# A minibinder against a Nectriaceae lectin

The binder covered a patch of strands and flanking loops on a lectin from the fungal family Nectriaceae, where aromatic and aliphatic side chains lay beside charged groups and exposed backbone. All structures and binding changes described here were computed, and none was confirmed by measurement.

Target sequence: MHASTVFAAAIALAHAAIAAPATTPKEPREIIQTWPEPIEAQTPADGSIQKRFAGGWCGIHVHGHKKTDTSVRSGWIKILDASGYLVFENAEIWQDSGSIIIEAQAGGMPEKMYATIFPSGDPNKGSIAEFRYGEKAWRSGESHSEYLEGDLLICKVGYWNDGPGLVSGYKEIDLDCGFSC

Starting binder, 73 residues: MKKKKYNYSKKSYIKAILFLIDYLKDELEDDPDAKEVFKRMDEIRDNIFKMSKDELDDAFTWLVDEVKKVLSQ

This is the structural model for those sequences.
Amino acid sequence: MHASTVFAAAIALAHAAIAAPATTPKEPREIIQTWPEPIEAQTPADGSIQKRFAGGWCGIHVHGHKKTDTSVRSGWIKILDASGYLVFENAEIWQDSGSIIIEAQAGGMPEKMYATIFPSGDPNKGSIAEFRYGEKAWRSGESHSEYLEGDLLICKVGYWNDGPGLVSGYKEIDLDCGFSC
Amino acid sequence: MKKKKYNYSKKSYIKAILFLIDYLKDELEDDPDAKEVFKRMDEIRDNIFKMSKDELDDAFTWLVDEVKKVLSQ
Repeated sequence: MHASTVFAAAIALAHAAIAAPATTPKEPREIIQTWPEPIEAQTPADGSIQKRFAGGWCGIHVHGHKKTDTSVRSGWIKILDASGYLVFENAEIWQDSGSIIIEAQAGGMPEKMYATIFPSGDPNKGSIAEFRYGEKAWRSGESHSEYLEGDLLICKVGYWNDGPGLVSGYKEIDLDCGFSC
Repeated sequence: MKKKKYNYSKKSYIKAILFLIDYLKDELEDDPDAKEVFKRMDEIRDNIFKMSKDELDDAFTWLVDEVKKVLSQ
């Protein structure tokens, strides 16, 4: 079952309100964004079972996990086309070292997505992920992405948190990026 | 008309605009000089489903420029 981020989004609003006191360091913010649930493919009138890819403003969501006392980590991605339709989701990949590398081209995507997740970042800051889609390349910084070209490529980056689980020693992180497709 | 047109569908514009508004609200939350930006974002959000494609393109272009200002700080 894919974990829902809805509860984390509600917590983020409460934290932002409480953090209003003047502090120099920026308070960590929780991700409030929820992606729409995927729309199940409909059978077109011509008998095809495959929906055409919608270009425009696409989304990519990255979910990562790590154990706090080992190097064991995981990650997976979701890619949404411009209509909000889910065109790719990989199975969660667990490994005990190194960066998590995901290649995705499905659902009629005109380019291949390369995503590299670096879960060993500073635990008090966001994880670093790198993306390439066609000629576009970007990375999530500690709290936001950088422009690499004339198009806007932007990420909302969360922080490592305990998630909805009750089991200690486990952290998860989410980030959401928008990109022109 | 503006120099850069993205030519997205209305659905795609709305999705992109709402994403950028959410991003800017988080980034500008404590900025006392951002009152006019919040006001315009609220006006866009309140009218977003009644906007033409040209109006959506204008709103998205403005939001992109505001995000670029934030990223250059």

Each mutant was made from, and compared with, the baseline, meaning the best design so far. Mutated residues are always the binder's, and the lectin's are marked "target".

## Around target Trp57

The first mutant combined Tyr8 to Pro, Ser12 to Asp and Phe19 to Gln. Loop residue Tyr8 had rested on target Gly56 and Trp57. In helix 1, Ser12 had hydrogen-bonded to the target Trp57 backbone, and Phe19 had spanned a patch including target Trp35, Trp57 and Ile154. The mutant was predicted to perform worse than the baseline. It had no reliable pose, and any of the mutations could have been responsible.

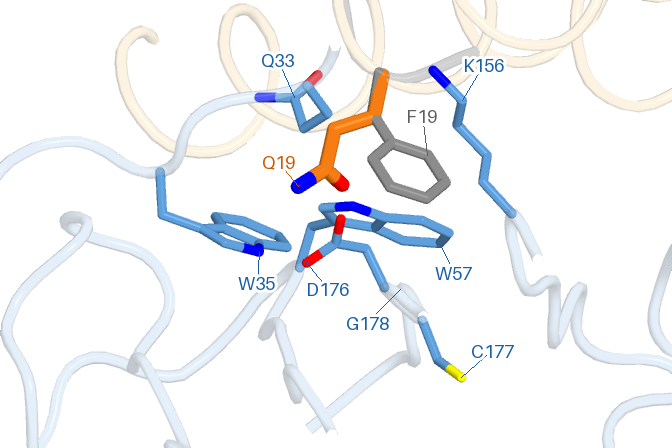
Phe19 to Gln laid onto the earlier pose near target Trp35, Trp57 and Lys156, with the old side chain gray, the new one orange and target residues blue. Only one of the repeated predictions is pictured each time, with dashes for its possible hydrogen bonds; only those that persist from model to model count as bonds in the text.

Phe60 to Asn replaced a helix 3 ring that lay against target Trp57. The prediction was impaired binding. No placement was dependable, suggesting that a small amide could not replace the aromatic contact.

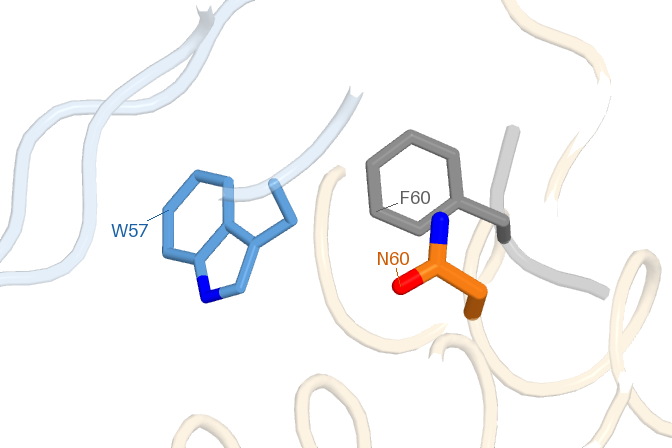
Phe60 to Asn beside target Trp57.

Tyr8 to Trp came with Glu29 to Lys. Tyr8 had covered target Gly56 and Trp57, while Glu29, also in a loop, had no lasting contact. The modelled interaction was favoured, and both mutations entered the baseline. In a shifted pose, Trp8 also reached target Ser180, and binder Tyr6 hydrogen-bonded to target Asp151. The larger ring plausibly helped, though it was not tested alone.

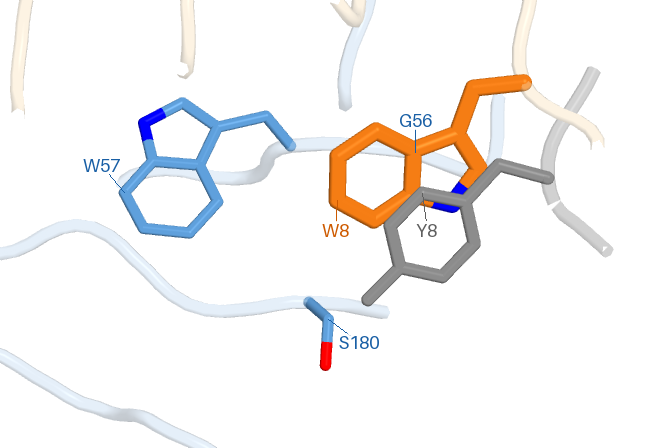
Tyr8 to Trp with target Gly56, Trp57 and Ser180.

Lys4 to Leu was paired with Ser12 to Asp. Lys4, in the N-terminal loop, had grazed target Asp151, and Ser12 had bonded to the target Trp57 backbone. Predicted binding fell far below the baseline. The pose was uncertain; a carboxylate may have been a poor substitute for a hydroxyl that can donate a hydrogen bond.

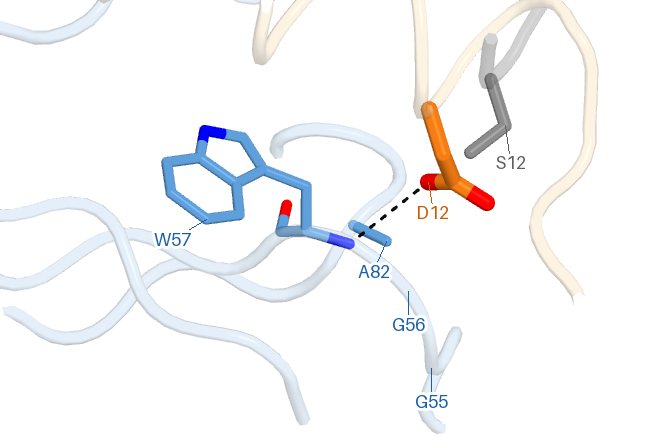
Ser12 to Asp near target Gly56, Trp57 and Ala82.

## Along helix 1

Tyr23 to Gln accompanied Phe49 to Ala. Tyr23 had leaned on target Ile154 and Lys156, whereas Phe49, in helix 2, had no regular target contact. The pair was a predicted loss for binding. Without a trustworthy pose, lost interface packing could not be distinguished from a disturbed binder fold.

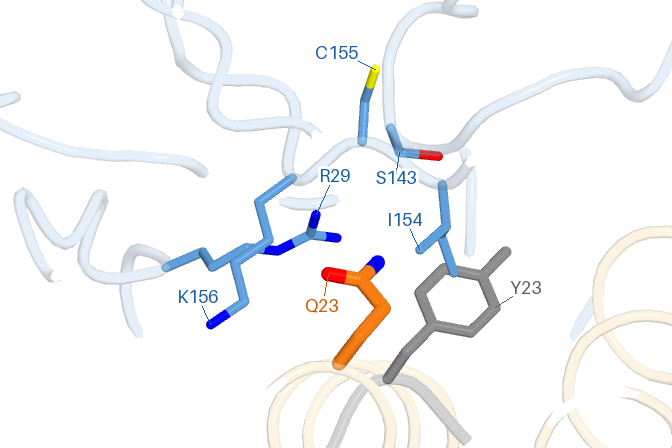
Tyr23 to Gln near target Ile154, Cys155 and Lys156.

Ala16 to Gly removed a methyl group that sat against target Trp57. This mutant outperformed the baseline in the prediction and replaced it. The pose shifted, Gly16 only brushed the tryptophan, and binder Tyr6 stopped packing against target Asp151. Glycine usually destabilises helices, but here the extra room may have let helix 1 settle better.

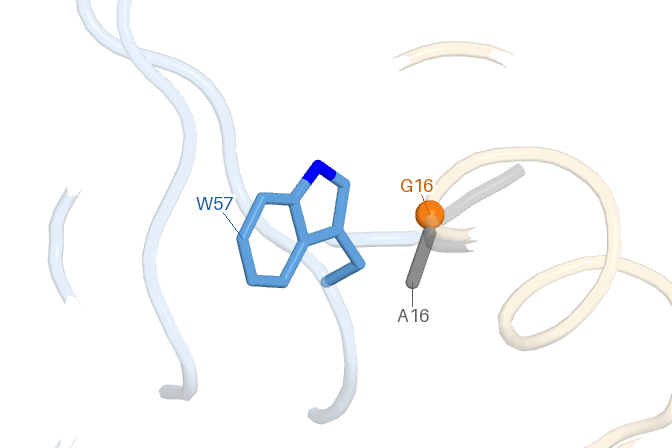
Ala16 to Gly beside target Trp57.

Lys15 to Glu, Phe60 to Trp and Val64 to Met came together. Lys15 had skimmed target Trp57 and the loop around target Ala82; in helix 3, Phe60 had met target Trp57 and Val64 target Leu152. The mutant was expected to perform far worse. It had no credible pose, perhaps through charge reversal or crowding by the larger side chains.

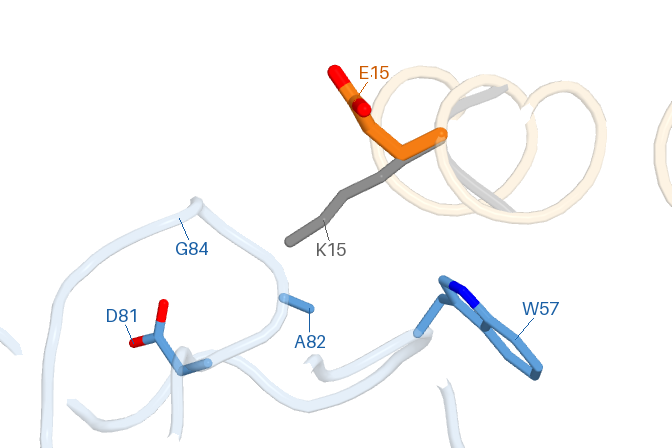
Lys15 to Glu laid onto the earlier pose near target Trp57, Asp81, Ala82 and Gly84.

The next mutant carried Tyr6 to Phe, Phe19 to Met and Glu27 to Gln. Tyr6 had lightly touched target Asp151 and Ser180, Phe19 had covered target Trp57, Ile154 and their neighbours, and Glu27 had no steady partner. The computation indicated greatly impaired binding. The pose was unresolved, although flexible methionine might have filled the patch less well than a flat ring.

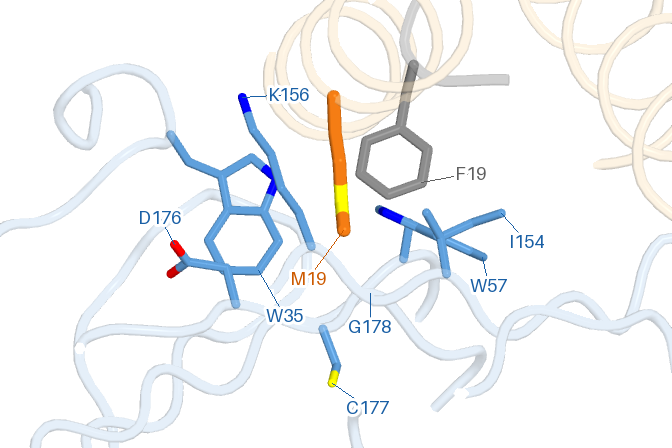
Phe19 to Met among target Trp35, Trp57, Ile154 and Cys177.

## Helices 1 and 3 and the N-terminal loop

Phe19 to Gln returned with Asp22 to Glu and Val67 to Phe. Beside the Phe19 patch, Asp22 had formed a salt bridge with target Lys156, and Val67 had nestled against target Leu152 and Ile154. The modelled interaction was strongly disfavoured. No firm pose emerged. Glutamate kept the charge, but its extra length, the lost ring at 19 or the bulk at 67 could each have spoiled the fit.

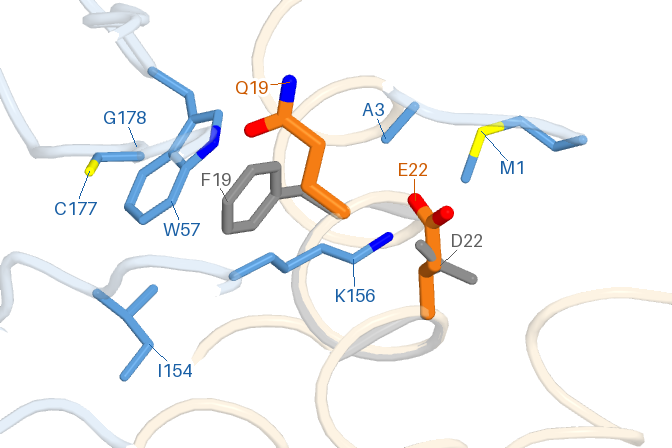
Phe19 to Gln and Asp22 to Glu laid onto the earlier pose near target Trp57, Ile154 and Lys156.

Lys4 to Leu was tried with Lys11 to Met. Lys4 now lacked a stable contact, and Lys11, in helix 1, just reached target Ser83. Predicted binding was about level, and the baseline stayed. The pose moved, with neither new residue engaging the target. Tolerance of Leu4 here pointed to Asp12 as the likelier cause of their earlier joint loss.

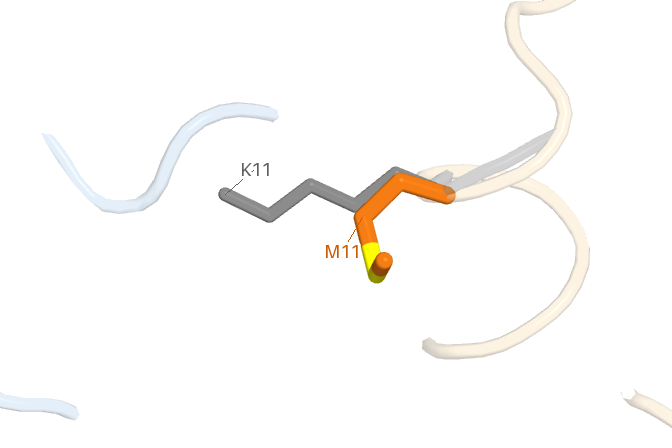
Lys11 to Met, with the old binder laid onto the new pose and no target residue close enough to draw.

Leu20 to Tyr, Asp22 to Asn and Leu71 to Phe followed. Leu20 had contacted target Trp57 and Leu152, Asp22 had paired with target Lys156, and Leu71, in helix 3, had met target Ser145, Tyr147 and Ile154. Together they were a large predicted loss. No convincing pose remained, possibly reflecting added bulk, the missing charge or both.

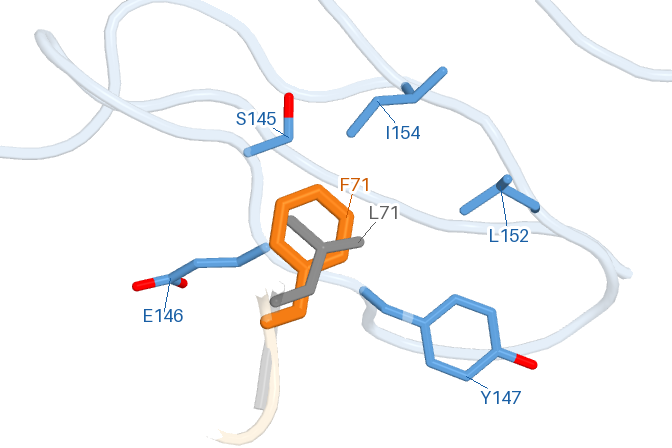
Leu71 to Phe laid onto the earlier pose near target Ser145, Tyr147 and Ile154.

Lys15 to Leu was combined with Phe49 to Tyr and Thr61 to Asn. Lys15 had only skimmed target Trp57 and the nearby loop, and the others had no persistent target contact. This mutant outperformed the baseline in the model, and all three mutations were kept. The pose shifted: binder Lys4 formed a salt bridge with target Asp151, binder Lys11 packed against target Ser83, and binder Trp8 left target Ser180. Leu15 itself made only glancing contacts, so no single mutation clearly explained the gain.

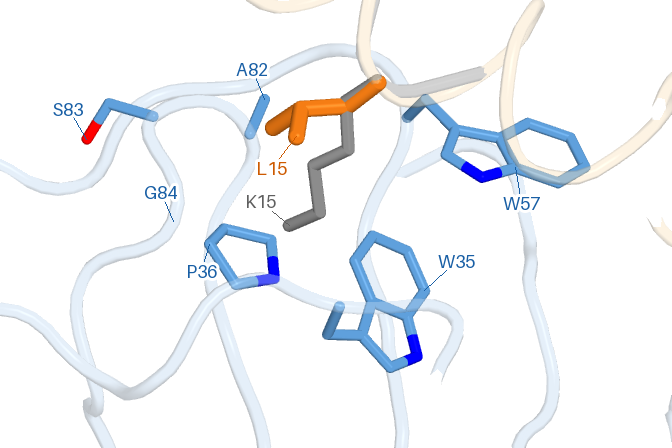
Lys15 to Leu, with the old binder laid onto the new pose, near target Trp35, Trp57, Ala82 and Ser83.

## The strand bearing target Ile154 and Lys156

Gly16 to Ala came with Asp22 to Asn and Leu71 to Tyr. Gly16 had brushed target Trp57, Asp22 had bridged to target Lys156, and Leu71 had rested on target Ile154. Predicted performance was far worse than the baseline. In an altered pose, Ala16 pressed on target Trp57 while binder Leu20 lost it. Asn22 moved to target Thr34, and Tyr71 to target Ser143 and Ser145. Losing the salt bridge and nonpolar packing probably both mattered.

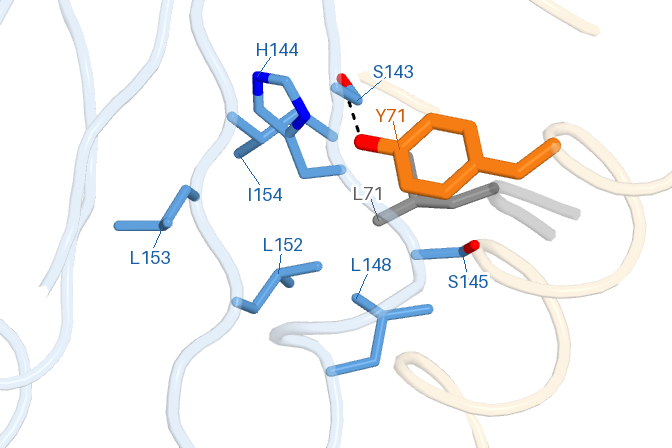
Leu71 to Tyr near target Ser143, Ser145 and Ile154.

Lys11 to Arg and Leu15 to Asn were also tried with Asp22 to Asn. Lys11 had hydrogen-bonded to the target Ser83 backbone, Leu15 had grazed that loop, and Asp22 had held target Lys156. Binding was predicted to be severely impaired. As the pose shifted, Arg11 lost the hydrogen bond, Asn15 made one to the target Ala82 backbone, and binder Asp26 took over the salt bridge. These replacements apparently could not offset the losses, which included packing by binder Leu20 and Leu71.

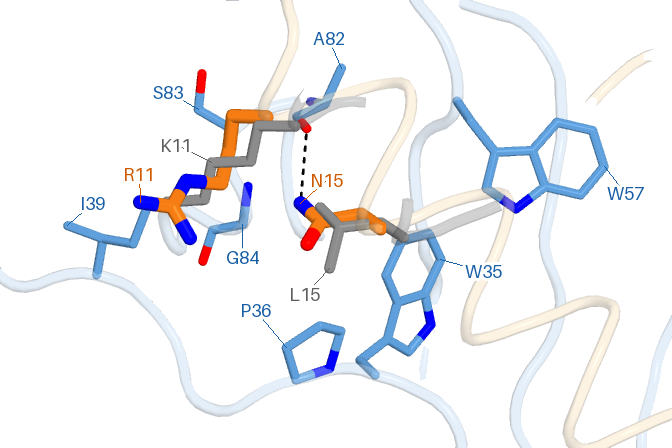
Leu15 to Asn and Lys11 to Arg near target Trp35, Pro36, Ala82 and Ser83.

Tyr23 to Lys was paired with Arg40 to Glu. Tyr23 had lain on target Ile154, and Arg40, in helix 2, had no consistent target contact. The computed interaction was strongly disfavoured. The pose was indeterminate, but a positive charge near target Lys156 was a plausible liability.

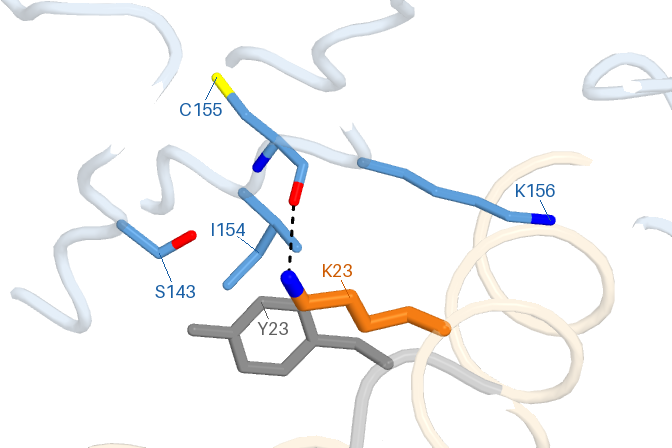
Tyr23 to Lys near target Ile154, Cys155 and Lys156.

Tyr23 to Lys, again replacing the ring on target Ile154, was then joined by Asp57 to Asn, at a helix 3 position without steady target contact. Predicted binding was far down. Lys23 touched target Ile154 and Lys156 and bonded to the target Cys155 backbone, but the pose shifted and binder Lys68 lost its hydrogen bond to the target Gly150 backbone. Two large losses with different partners implicated Lys23, without isolating it.

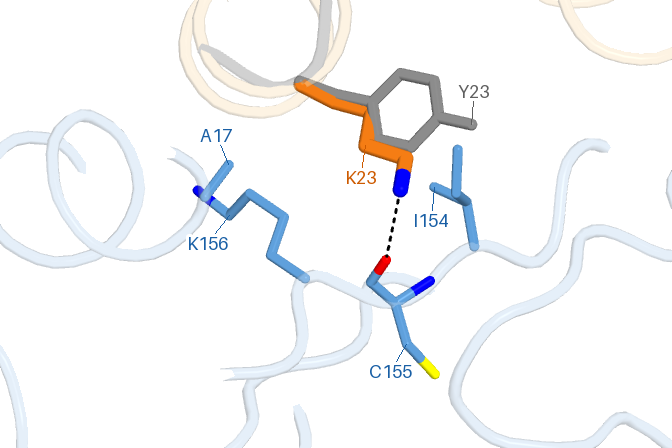
Tyr23 to Lys, with the old binder laid onto the new pose, near target Ile154, Cys155 and Lys156.

## The whole interface

The best design carried Tyr8 to Trp, Lys15 to Leu, Ala16 to Gly, Glu29 to Lys, Phe49 to Tyr and Thr61 to Asn. It was predicted to bind far better than the start, with a confidently modelled interface.

Final binder: MKKKKYNWSKKSYILGILFLIDYLKDELKDDPDAKEVFKRMDEIRDNIYKMSKDELDDAFNWLVDEVKKVLSQ

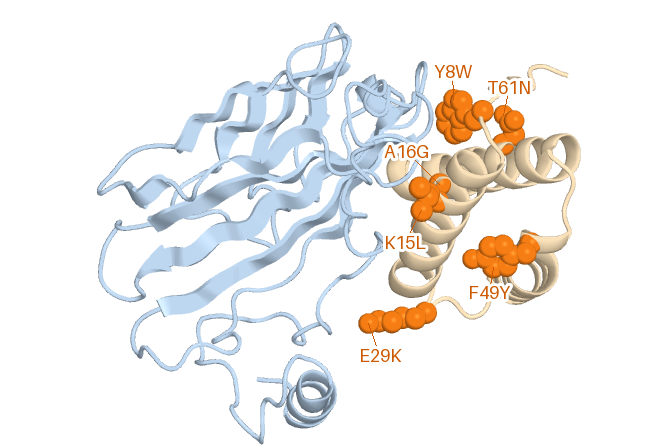
The final complex, with the target pale blue, the binder pale orange and side chains that differ from the start as orange spheres.

The predictions favoured surrounding target Trp57 with aromatic rings at binder positions 8, 19 and 60, with glycine at 16 and Ser12 bonding to the target backbone. Target Leu152 and Ile154 suited the binder's aliphatic Leu20, Val64, Val67 and Leu71, along with Tyr23. Binder Asp22 supplied the charge for target Lys156, and binder Lys11 and Lys68 bonded to backbone at the edges. Only the preferences for Gly16 and Phe60 rested on single mutations.

The combined mutants argued, less directly, against aspartate at 12, losing the ring at 19 or 23, replacing Asp22, and enlarging the aliphatic residues that met target Leu152 and Ile154.